# Reshaping a nanobody against an ACB domain-containing protein

The starting design is a nanobody (VHH) that sets all three of its binding loops, the CDRs, against a largely helical face of an ACB domain-containing protein from Schizophora flies.

Target sequence: MVSFEEAAELAKNFTKKPTDSEFLEFYGLFKQATVGDVNIEKPGVFDLKKKAMYEAWNSNKGLSQEAAKEAYVKVYEKYAPKYA

Starting nanobody: QVQLVESGGALVQPGGSLRLSCAASGFNDWPALMRWYRQAPGKEREWVAAIEILDGATTYEDSVKGRFTISRDDARNTVYLQMNSLKPEDTAVYYCAASPFFGLVPPGSRSGYDHWGQGTQVTVSS

Backbone model:
């Protein structure tokens, strides 16, 4: 099994861009894993991309950083056959 | 299409200061991270600093910590690199890059879908 740090590095070498939904799945777990629970105010309603990124992070609220790292590795393993 | 335009490069004396700008437009992707890289004559491009778009978190390569500050202006879609206490070894072409991926991309790493600017020359010489 790859570590969280290895999975994050290997994902940068994907040959195609993930879909928006796939990106947000990675992003939300990455922030939970590296920072913990969301710690910023919700972005304004007119910034749709920042709002979606915020909601992806916030949906993982309550996961420990270690649990989020494990979940991130599982998401990487799910998508690596498609994109690596 | 994503466009990144660096500006602010100049010739400065050792100990001087300079602020670089990277204006970003045309994002169709989910950029999570904006970064500065530099390439000195005869060397590989190396990472300098990064800022996350959502929460503004910053990271720095060790040799620039305490001297360089990355920041952003969301209203202008612009990222800045404030460079203080400049040294001759800071001489390089400085590039900004946008990544649809997150935070802690290792120094020197590049992905096939990063977007790059054309670079701005910084020369530190007495």
């Amino acid at each position: 099994m790859v570590s969280f740090e290895e999975a994050a590095e290997l994902a940068k070498n994907f040959t195609k861009k993930p879909t928006d939904s796939e990106f947000l799945e990675f992003y939300g777990l990455f922030k939970q894993a590296t920072v913990g629970d969301v710690n910023i105010e919700k972005p304004g309603v007119f910034d749709l991309k920042k709002k979606a990124m915020y909601e992806a992070w916030n949906s993982n609220k309550g996961l420990s950083q270690e649990a989020a790292k494990e979940a991130y590795v599982k998401v990487y393993e799910k998508y690596a056959p498609k994109y690596a | 299409q994503v466009q990144l335009v660096e500006s602010g490069g100049a010739l400065v004396q050792p100990g001087g200061s300079l602020r670089l700008s990277c204006a970003a437009s045309g994002f169709n992707d989910w950029p999570a991270l904006m970064r500065w890289y530099r390439q000195a004559p005869g060397k590989e491009r190396e990472w300098v600093a990064a800022i996350e778009i959502l929460d503004g978190a910053t990271t720095y390569e060790d040799s620039v910590k305490g001297r360089f500050t990355i920041s952003r202006d969301d209203a202008r879609n612009t990222v800045y690199l404030q460079m203080n206490s400049l040294k001759p070894e800071d001489t390089a072409v400085y590039y900004c890059a946008a990544s649809p991926f997150f935070g802690l991309v290792p120094p020197g790493s590049r992905s096939g879908y990063d977007h790059w600017g054309q670079g701005t020359q910084v020369t530190v010489s007495s």

All structures and binding outcomes here are computer predictions, not measurements. Residues are numbered sequentially along each chain, not by an antibody scheme.

In CDR1, Trp30 lies against target Phe23 and Met53, while Asp29 pairs with target Lys17. In CDR2, Leu54 nestles among target Tyr27, Ile40, Lys50, Met53, Tyr54 and Trp57, and Glu52 and Asp55 form salt bridges with target Lys31. CDR3 brings Phe101, Phe102 and Leu104 to an aromatic patch around target Phe26 and Phe30. Each trial makes replacements in the incumbent, the best design so far.

## Trial 1: P31Y/F102I/G103S/G112P

Does P31Y/F102I/G103S/G112P weaken the interaction with the target?

Result: No, the predicted interaction tightens, and this becomes the incumbent. Binder Ile102 keeps target Tyr27 and Phe30 but gives up the old ring's other aromatic partners. Binder Ser103 and Pro112 settle against target Lys12 and Asn13, while binder Tyr31 only grazes target Met53. Replacing glycines may stiffen CDR3, but no single replacement can be credited.

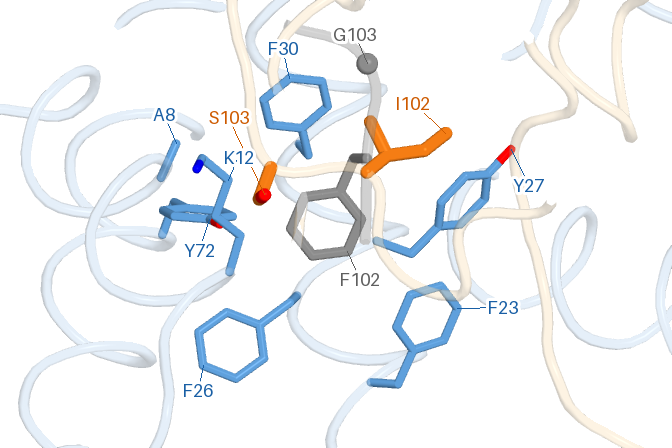
F102I and G103S near target Lys12, Tyr27 and Phe30, with old side chains gray, new ones orange and target residues blue. In every panel, a dashed line is a polar contact in that particular model; the description keeps to bonds found in a majority of the models.

## Trial 2: Y31F/L54F/S103T

Does Y31F/L54F/S103T damage binding?

Result: It does; predicted binding suffers badly, and the incumbent stays. The variant has no reliable placement on the target. A ring may be too bulky for the pocket that holds binder Leu54, though the other replacements could contribute.

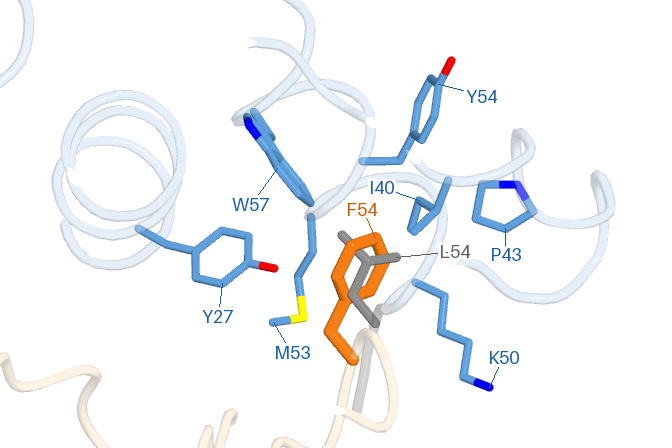
L54F among target Tyr27, Ile40, Tyr54 and Trp57.

## Trial 3: L54K

Is the L54K variant better, worse or the same as the incumbent?

Result: Far worse in predicted binding, so Leu54 stays. This replacement alone leaves the nanobody without a dependable docked position. The likely reason is the cost of burying lysine's charge in a largely hydrophobic pocket.

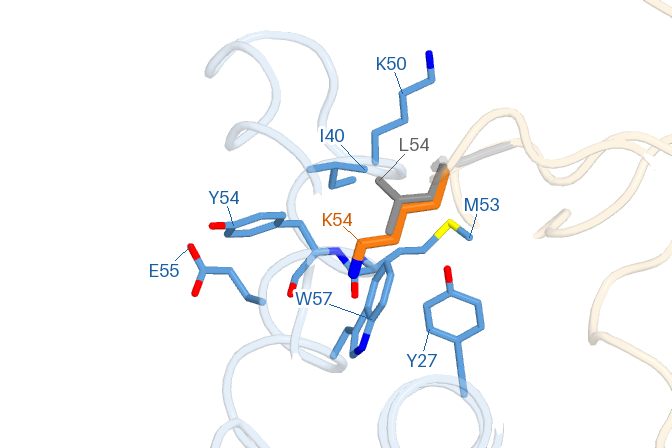
L54K laid onto the earlier design's pose, among target Tyr27, Ile40, Tyr54 and Trp57.

## Trial 4: A32L/I53L/F101D

Would dropping A32L/I53L/F101D mean missing a better binder?

Result: No, drop it; predicted binding declines. Binder Phe101 touches target Ala11, Lys12, Phe23 and Phe26, of which aspartate keeps only Phe23. Both new leucines add contacts, to no net benefit. A carboxylate probably suits this oily patch poorly, but its effect is not isolated.

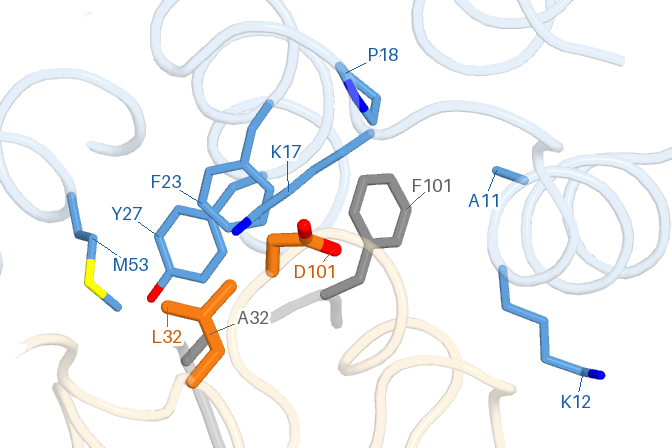
F101D and A32L near target Ala11, Phe23, Tyr27 and Met53.

## Trial 5: F101L/R110Q

Is F101L/R110Q a gain or a loss for binding?

Result: Seemingly neither; the prediction is a wash, and the incumbent stays. Binder Leu101 loses target Phe26 but holds Ala11, Lys12 and Phe23, suggesting that a smaller hydrophobic group can do much of the ring's work. Binder position 110 remains peripheral.

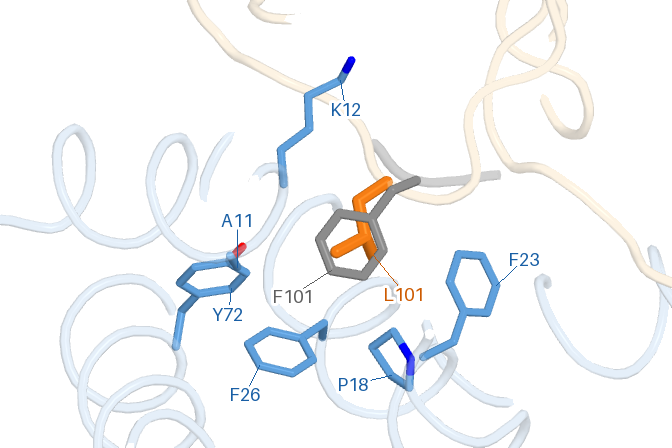
F101L beside target Ala11, Lys12, Phe23 and Phe26.

## Trial 6: Y113N

Does Y113N weaken the interaction?

Result: No, the modelled interaction tightens, and Asn113 is carried forward. It keeps the hydrogen bond to the backbone of target Phe14 and the contact with Lys17, though it lets go of target Lys16. Binder Phe101 and Leu104 gain target Pro18 and Ala8, so the smaller polar side chain may let CDR3 seat better.

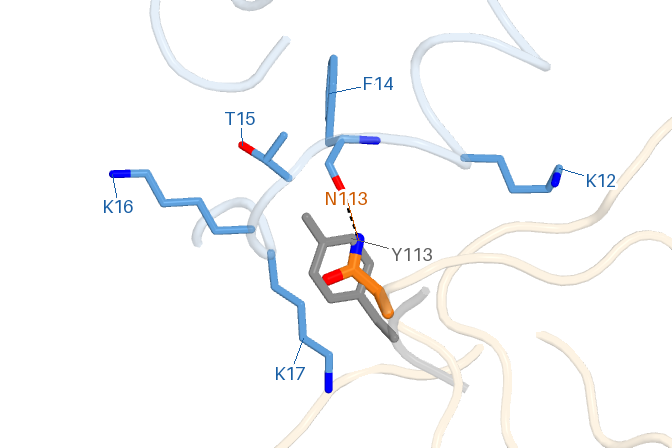
Y113N beside target Phe14, Lys16 and Lys17.

## Trial 7: D29S/S111Q

Is binding damaged by D29S/S111Q?

Result: It isn't; predicted binding improves, and both replacements are kept. Binder Ser29 trades a salt bridge with target Lys17 for a hydrogen bond, and binder Tyr31 now leans on target Lys49. Binder Gln111 stays against target Lys12 without serine's hydrogen bond to its backbone. These contacts do not clearly explain the gain.

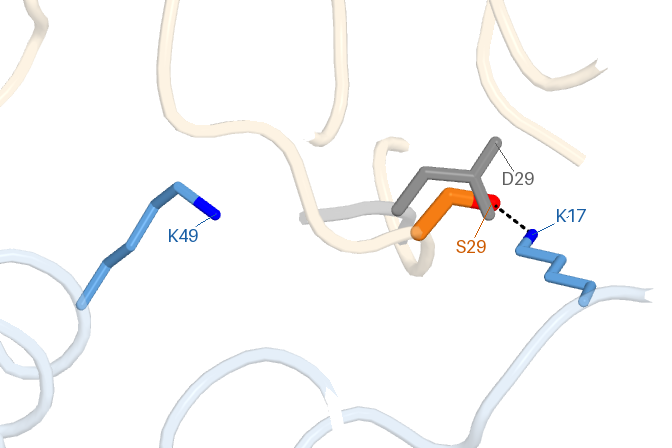
D29S with target Lys17 and Lys49.

## Trial 8: A32L

Does the A32L variant bind better than the incumbent, worse or the same?

Result: Much worse, by prediction, so Ala32 stays. Alanine touches target Tyr27; leucine also reaches target Phe23 and Met53, yet binder Tyr31 stops resting on target Lys49. The extra bulk may wedge CDR1 out of position.

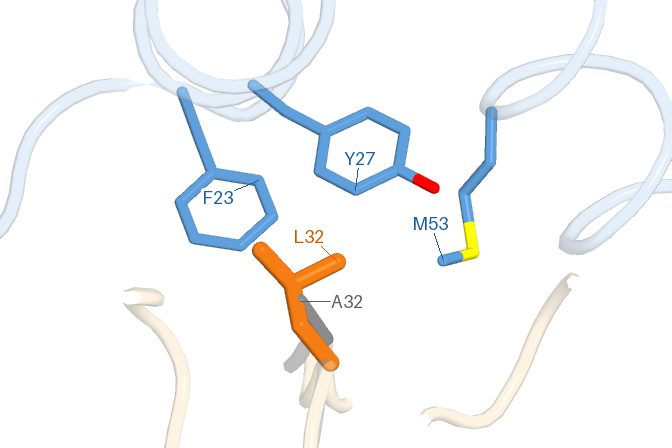
A32L beside target Phe23, Tyr27 and Met53.

## Trial 9: Y31I/I53V/N113Y

Would leaving out Y31I/I53V/N113Y mean missing a better binder?

Result: No, leave it out; predicted binding falls steeply. Binder Ile31 loses tyrosine's hold on target Lys49, while binder Val53 still meets target Met53. Binder Tyr113 bonds more extensively to the target backbone, but it undoes a replacement that helps on its own in trial 6. More hydrogen bonds need not mean a better design.

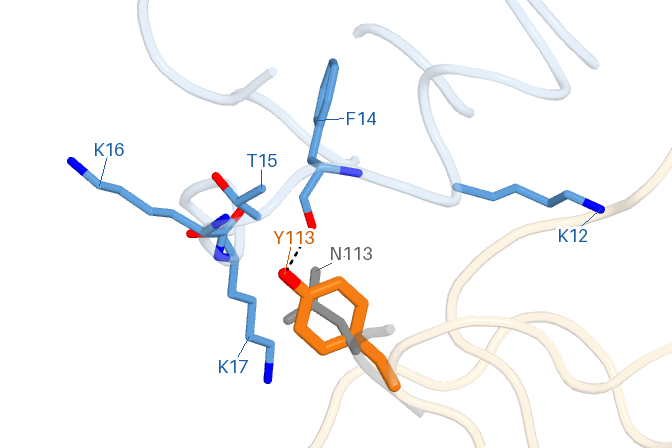
N113Y beside target Phe14, Lys16 and Lys17.

## Trial 10: Y31P/F101N/V105T

Does Y31P/F101N/V105T amount to a gain or a loss?

Result: Seemingly a large loss in predicted binding; the incumbent stays. The nanobody shifts, binder Asn101 leaves the hydrophobic patch, and binder Pro31 only brushes target Lys49. Binder position 105 remains marginal. New hydrogen bonds elsewhere apparently cannot repay the lost packing.

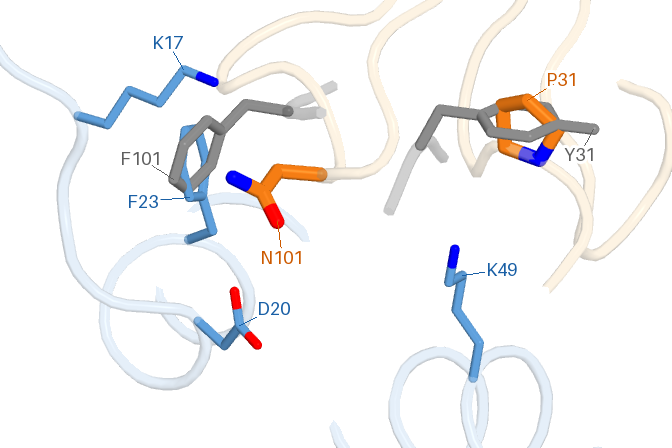
F101N and Y31P near target Lys17, Phe23 and Lys49, with the old binder laid onto the new pose.

## Trial 11: A32L/R110E

Does A32L/R110E weaken the interaction?

Result: Yes, it greatly weakens the predicted interaction and is discarded. Binder Leu32 adds target Met53, and binder Tyr31 again loses its packing against target Lys49. Binder position 110 hardly meets the target with either charge, so trial 8 makes leucine the likelier cause.

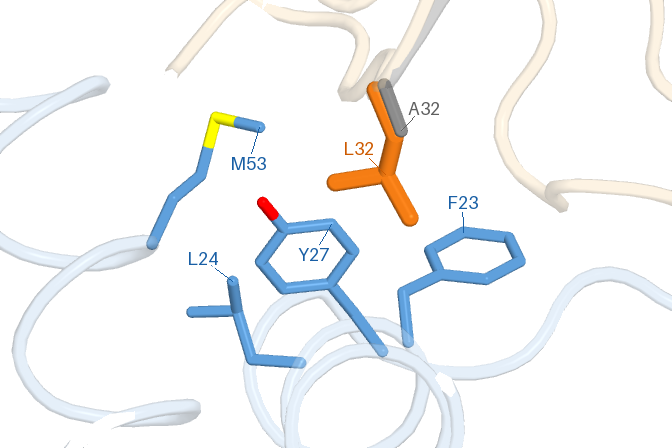
A32L near target Phe23, Leu24, Tyr27 and Met53.

## Trial 12: D55G/F101L/I102E/R110L

Does D55G/F101L/I102E/R110L harm binding?

Result: It does; computed binding suffers severely, and the incumbent stays. Binder Gly55 forfeits a salt bridge to target Lys31, while binder Glu102 loses target Tyr27 and puts a charge against Phe30. Either could be costly, whereas F101L is tolerated in trial 5 and binder Leu110 stays at the fringe.

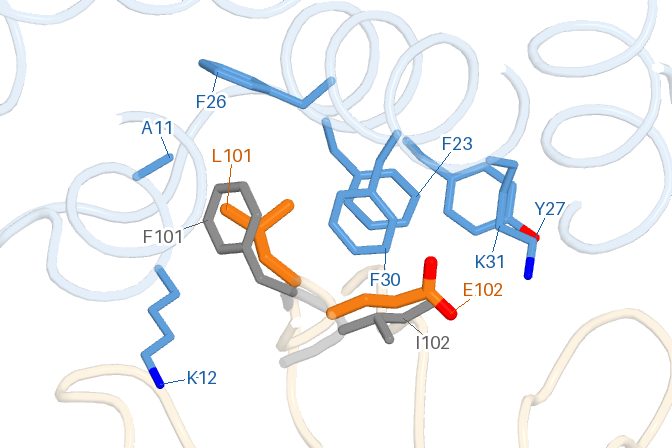
F101L and I102E near target Phe23, Tyr27 and Phe30.

## Trial 13: W30I/Y31N/I53W/S103G

Is W30I/Y31N/I53W/S103G better, worse or the same for binding?

Result: About the same in the prediction, so it is not adopted. Binder Ile30 retains tryptophan's partners and adds backbone hydrogen bonds to target Lys17 and Asp20. Binder Asn31 switches from target Lys49 to Lys17, binder Trp53 moves from target Met53 to Lys50, and binder Gly103 makes little contact. Gains and losses may cancel.

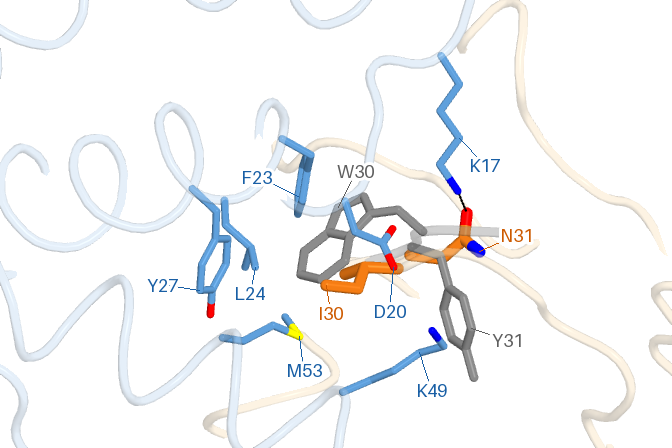
W30I and Y31N near target Lys17, Asp20, Phe23 and Lys49.

## Trial 14: F101H

Would dropping F101H mean overlooking a better binder?

Result: No, drop it; predicted binding declines sharply. Histidine keeps target Lys12 but loses Ala11, Phe23 and Phe26. Since leucine is tolerated here, hydrophobic character seems to matter more than having a ring.

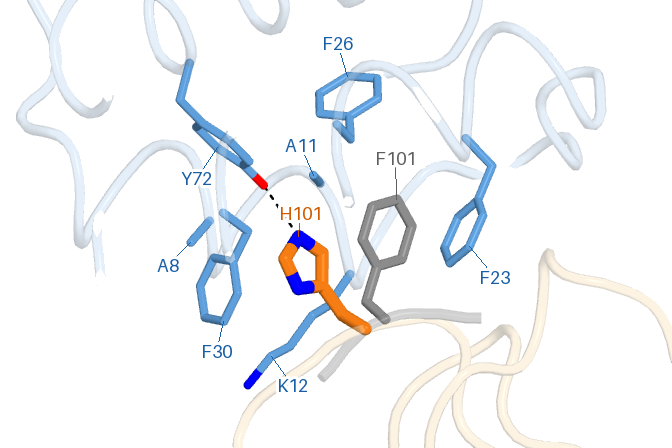
F101H beside target Ala11, Lys12, Phe23 and Phe26.

## Trial 15: F101G/L104R/P112G/N113Q

Is F101G/L104R/P112G/N113Q a gain or a loss?

Result: Seemingly a heavy loss in modelled binding; nothing is carried forward. Binder Gly101 vacates the hydrophobic patch, and binder Arg104 loses target Phe4 and Glu5. Binder Gly112 only skims the surface, while binder Gln113 makes no lasting contact. With so much of CDR3 disturbed, the blame cannot be divided.

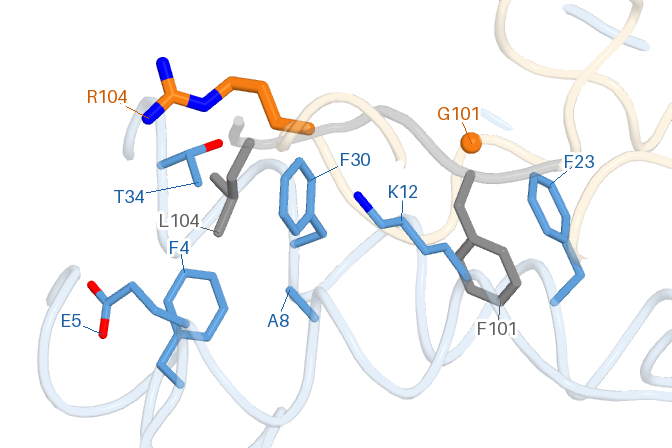
L104R and F101G near target Phe4, Glu5, Phe23 and Phe30.

## Trial 16: N28L/Y31N/F101H/S103I

Does N28L/Y31N/F101H/S103I weaken the interaction?

Result: Yes, the predicted interaction is far weaker, and the incumbent stays. No trustworthy arrangement emerges, so there are no new contacts to interpret. F101H, harmful alone, is a plausible contributor.

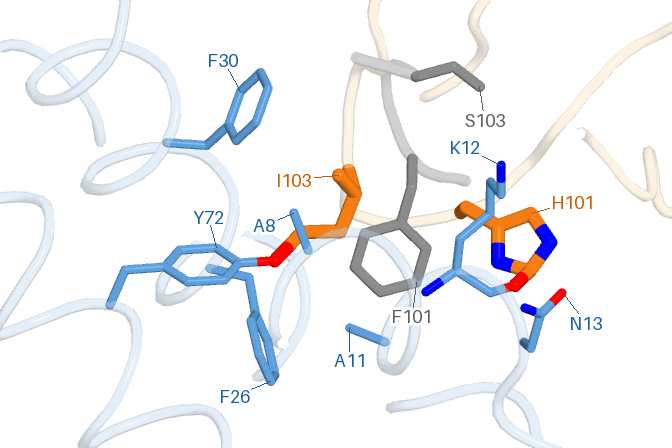
F101H and S103I near target Ala11, Lys12, Phe26 and Phe30.

## Trial 17: N28D/W30L/R110E

Does N28D/W30L/R110E damage binding?

Result: It doesn't; predicted binding improves, making this the incumbent. Binder Leu30 keeps target Phe23, Leu24 and Met53, adds Asp20 and Lys49, and hydrogen-bonds through its backbone to target Lys17 and Asp20. As with isoleucine in trial 13, a smaller side chain may let the loop approach closer. Binder Asp28 and Glu110 scarcely touch the target, though their charges may complement its lysines. The effects are not separated.

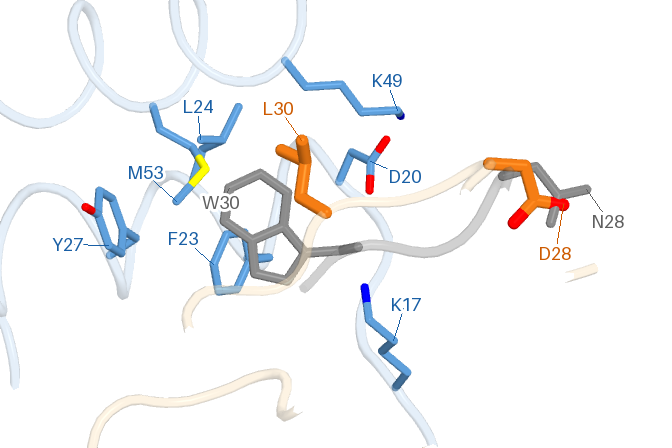
W30L and N28D near target Lys17, Asp20, Phe23 and Lys49.

## Trial 18: A32L

On this incumbent, is A32L better, worse or the same?

Result: Far worse in predicted binding, so Ala32 remains. Leucine meets target Phe23 and Tyr27 just as alanine does, but binder Ser29 and Pro100 both lose target Lys17. Again, bulk here appears to disturb contacts elsewhere.

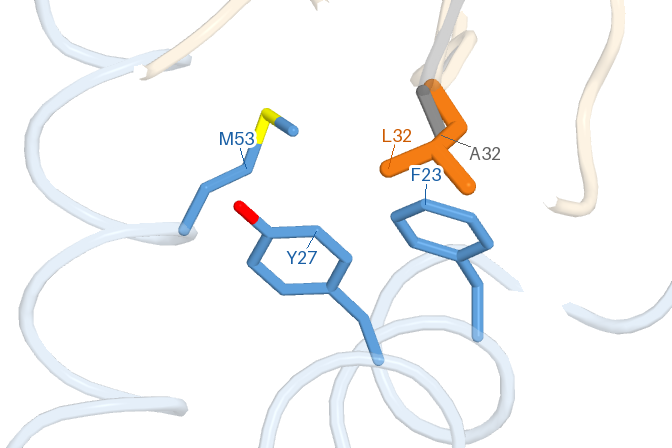
A32L with target Phe23, Tyr27 and Met53.

## Trial 19: D28I/A32L/Q111S

Would setting D28I/A32L/Q111S aside mean missing a better binder?

Result: No, set it aside; computed binding drops greatly. Binder Ser111 regains a hydrogen bond to the backbone of target Lys12, and binder Ile28 stays peripheral. However, binder Leu32 trades target Phe23 for Met53, and binder Leu30 and Tyr31 lose contacts with target Lys17, consistent with crowding in CDR1.

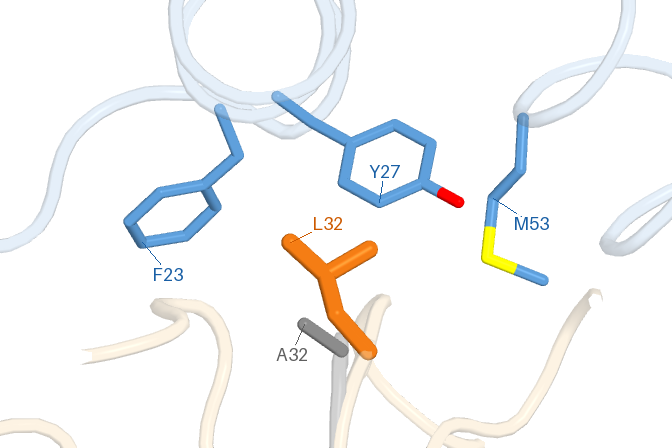
A32L against target Phe23, Tyr27 and Met53.

## What this target wants from a binder

The best design overall comes from trial 17 and is predicted to bind far better than the start, with a confidently modelled interface. It carries N28D/D29S/W30L/P31Y/F102I/G103S/R110E/S111Q/G112P/Y113N.

Final nanobody: QVQLVESGGALVQPGGSLRLSCAASGFDSLYALMRWYRQAPGKEREWVAAIEILDGATTYEDSVKGRFTISRDDARNTVYLQMNSLKPEDTAVYYCAASPFISLVPPGSEQPNDHWGQGTQVTVSS

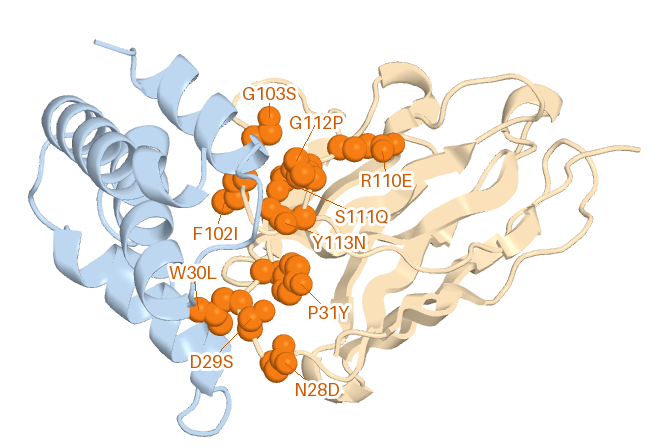
The whole final complex, with the target pale blue, the binder pale orange and side chains that differ from the start as orange spheres.

The predictions favor a hydrophobic center with well-fitted side chains. Binder Leu54 fills the pocket by target Tyr27 and Trp57, and phenylalanine or leucine at binder position 101 covers target Ala11 and Phe23. Binder Ile102 and Leu104 meet target Phe30, while binder Leu30 and a small Ala32 lie against target Phe23.

Around that center, the favored design offers polar partners to the target's lysines: Ser29 for target Lys17, Glu52 and Asp55 for target Lys31, Asp74 for target Lys50, and Ser103 and Ser109 for target Lys12. None of these is tested alone. At binder position 113, asparagine is favored over tyrosine beside the backbone of target Phe14.

In the binder, the predictions argue against leucine at 32, lysine at 54, and polar residues or glycine at 101. Less certainly, since they come only in combination, they disfavor phenylalanine at 54, charges at 102 and 104, and the loss of Asp55.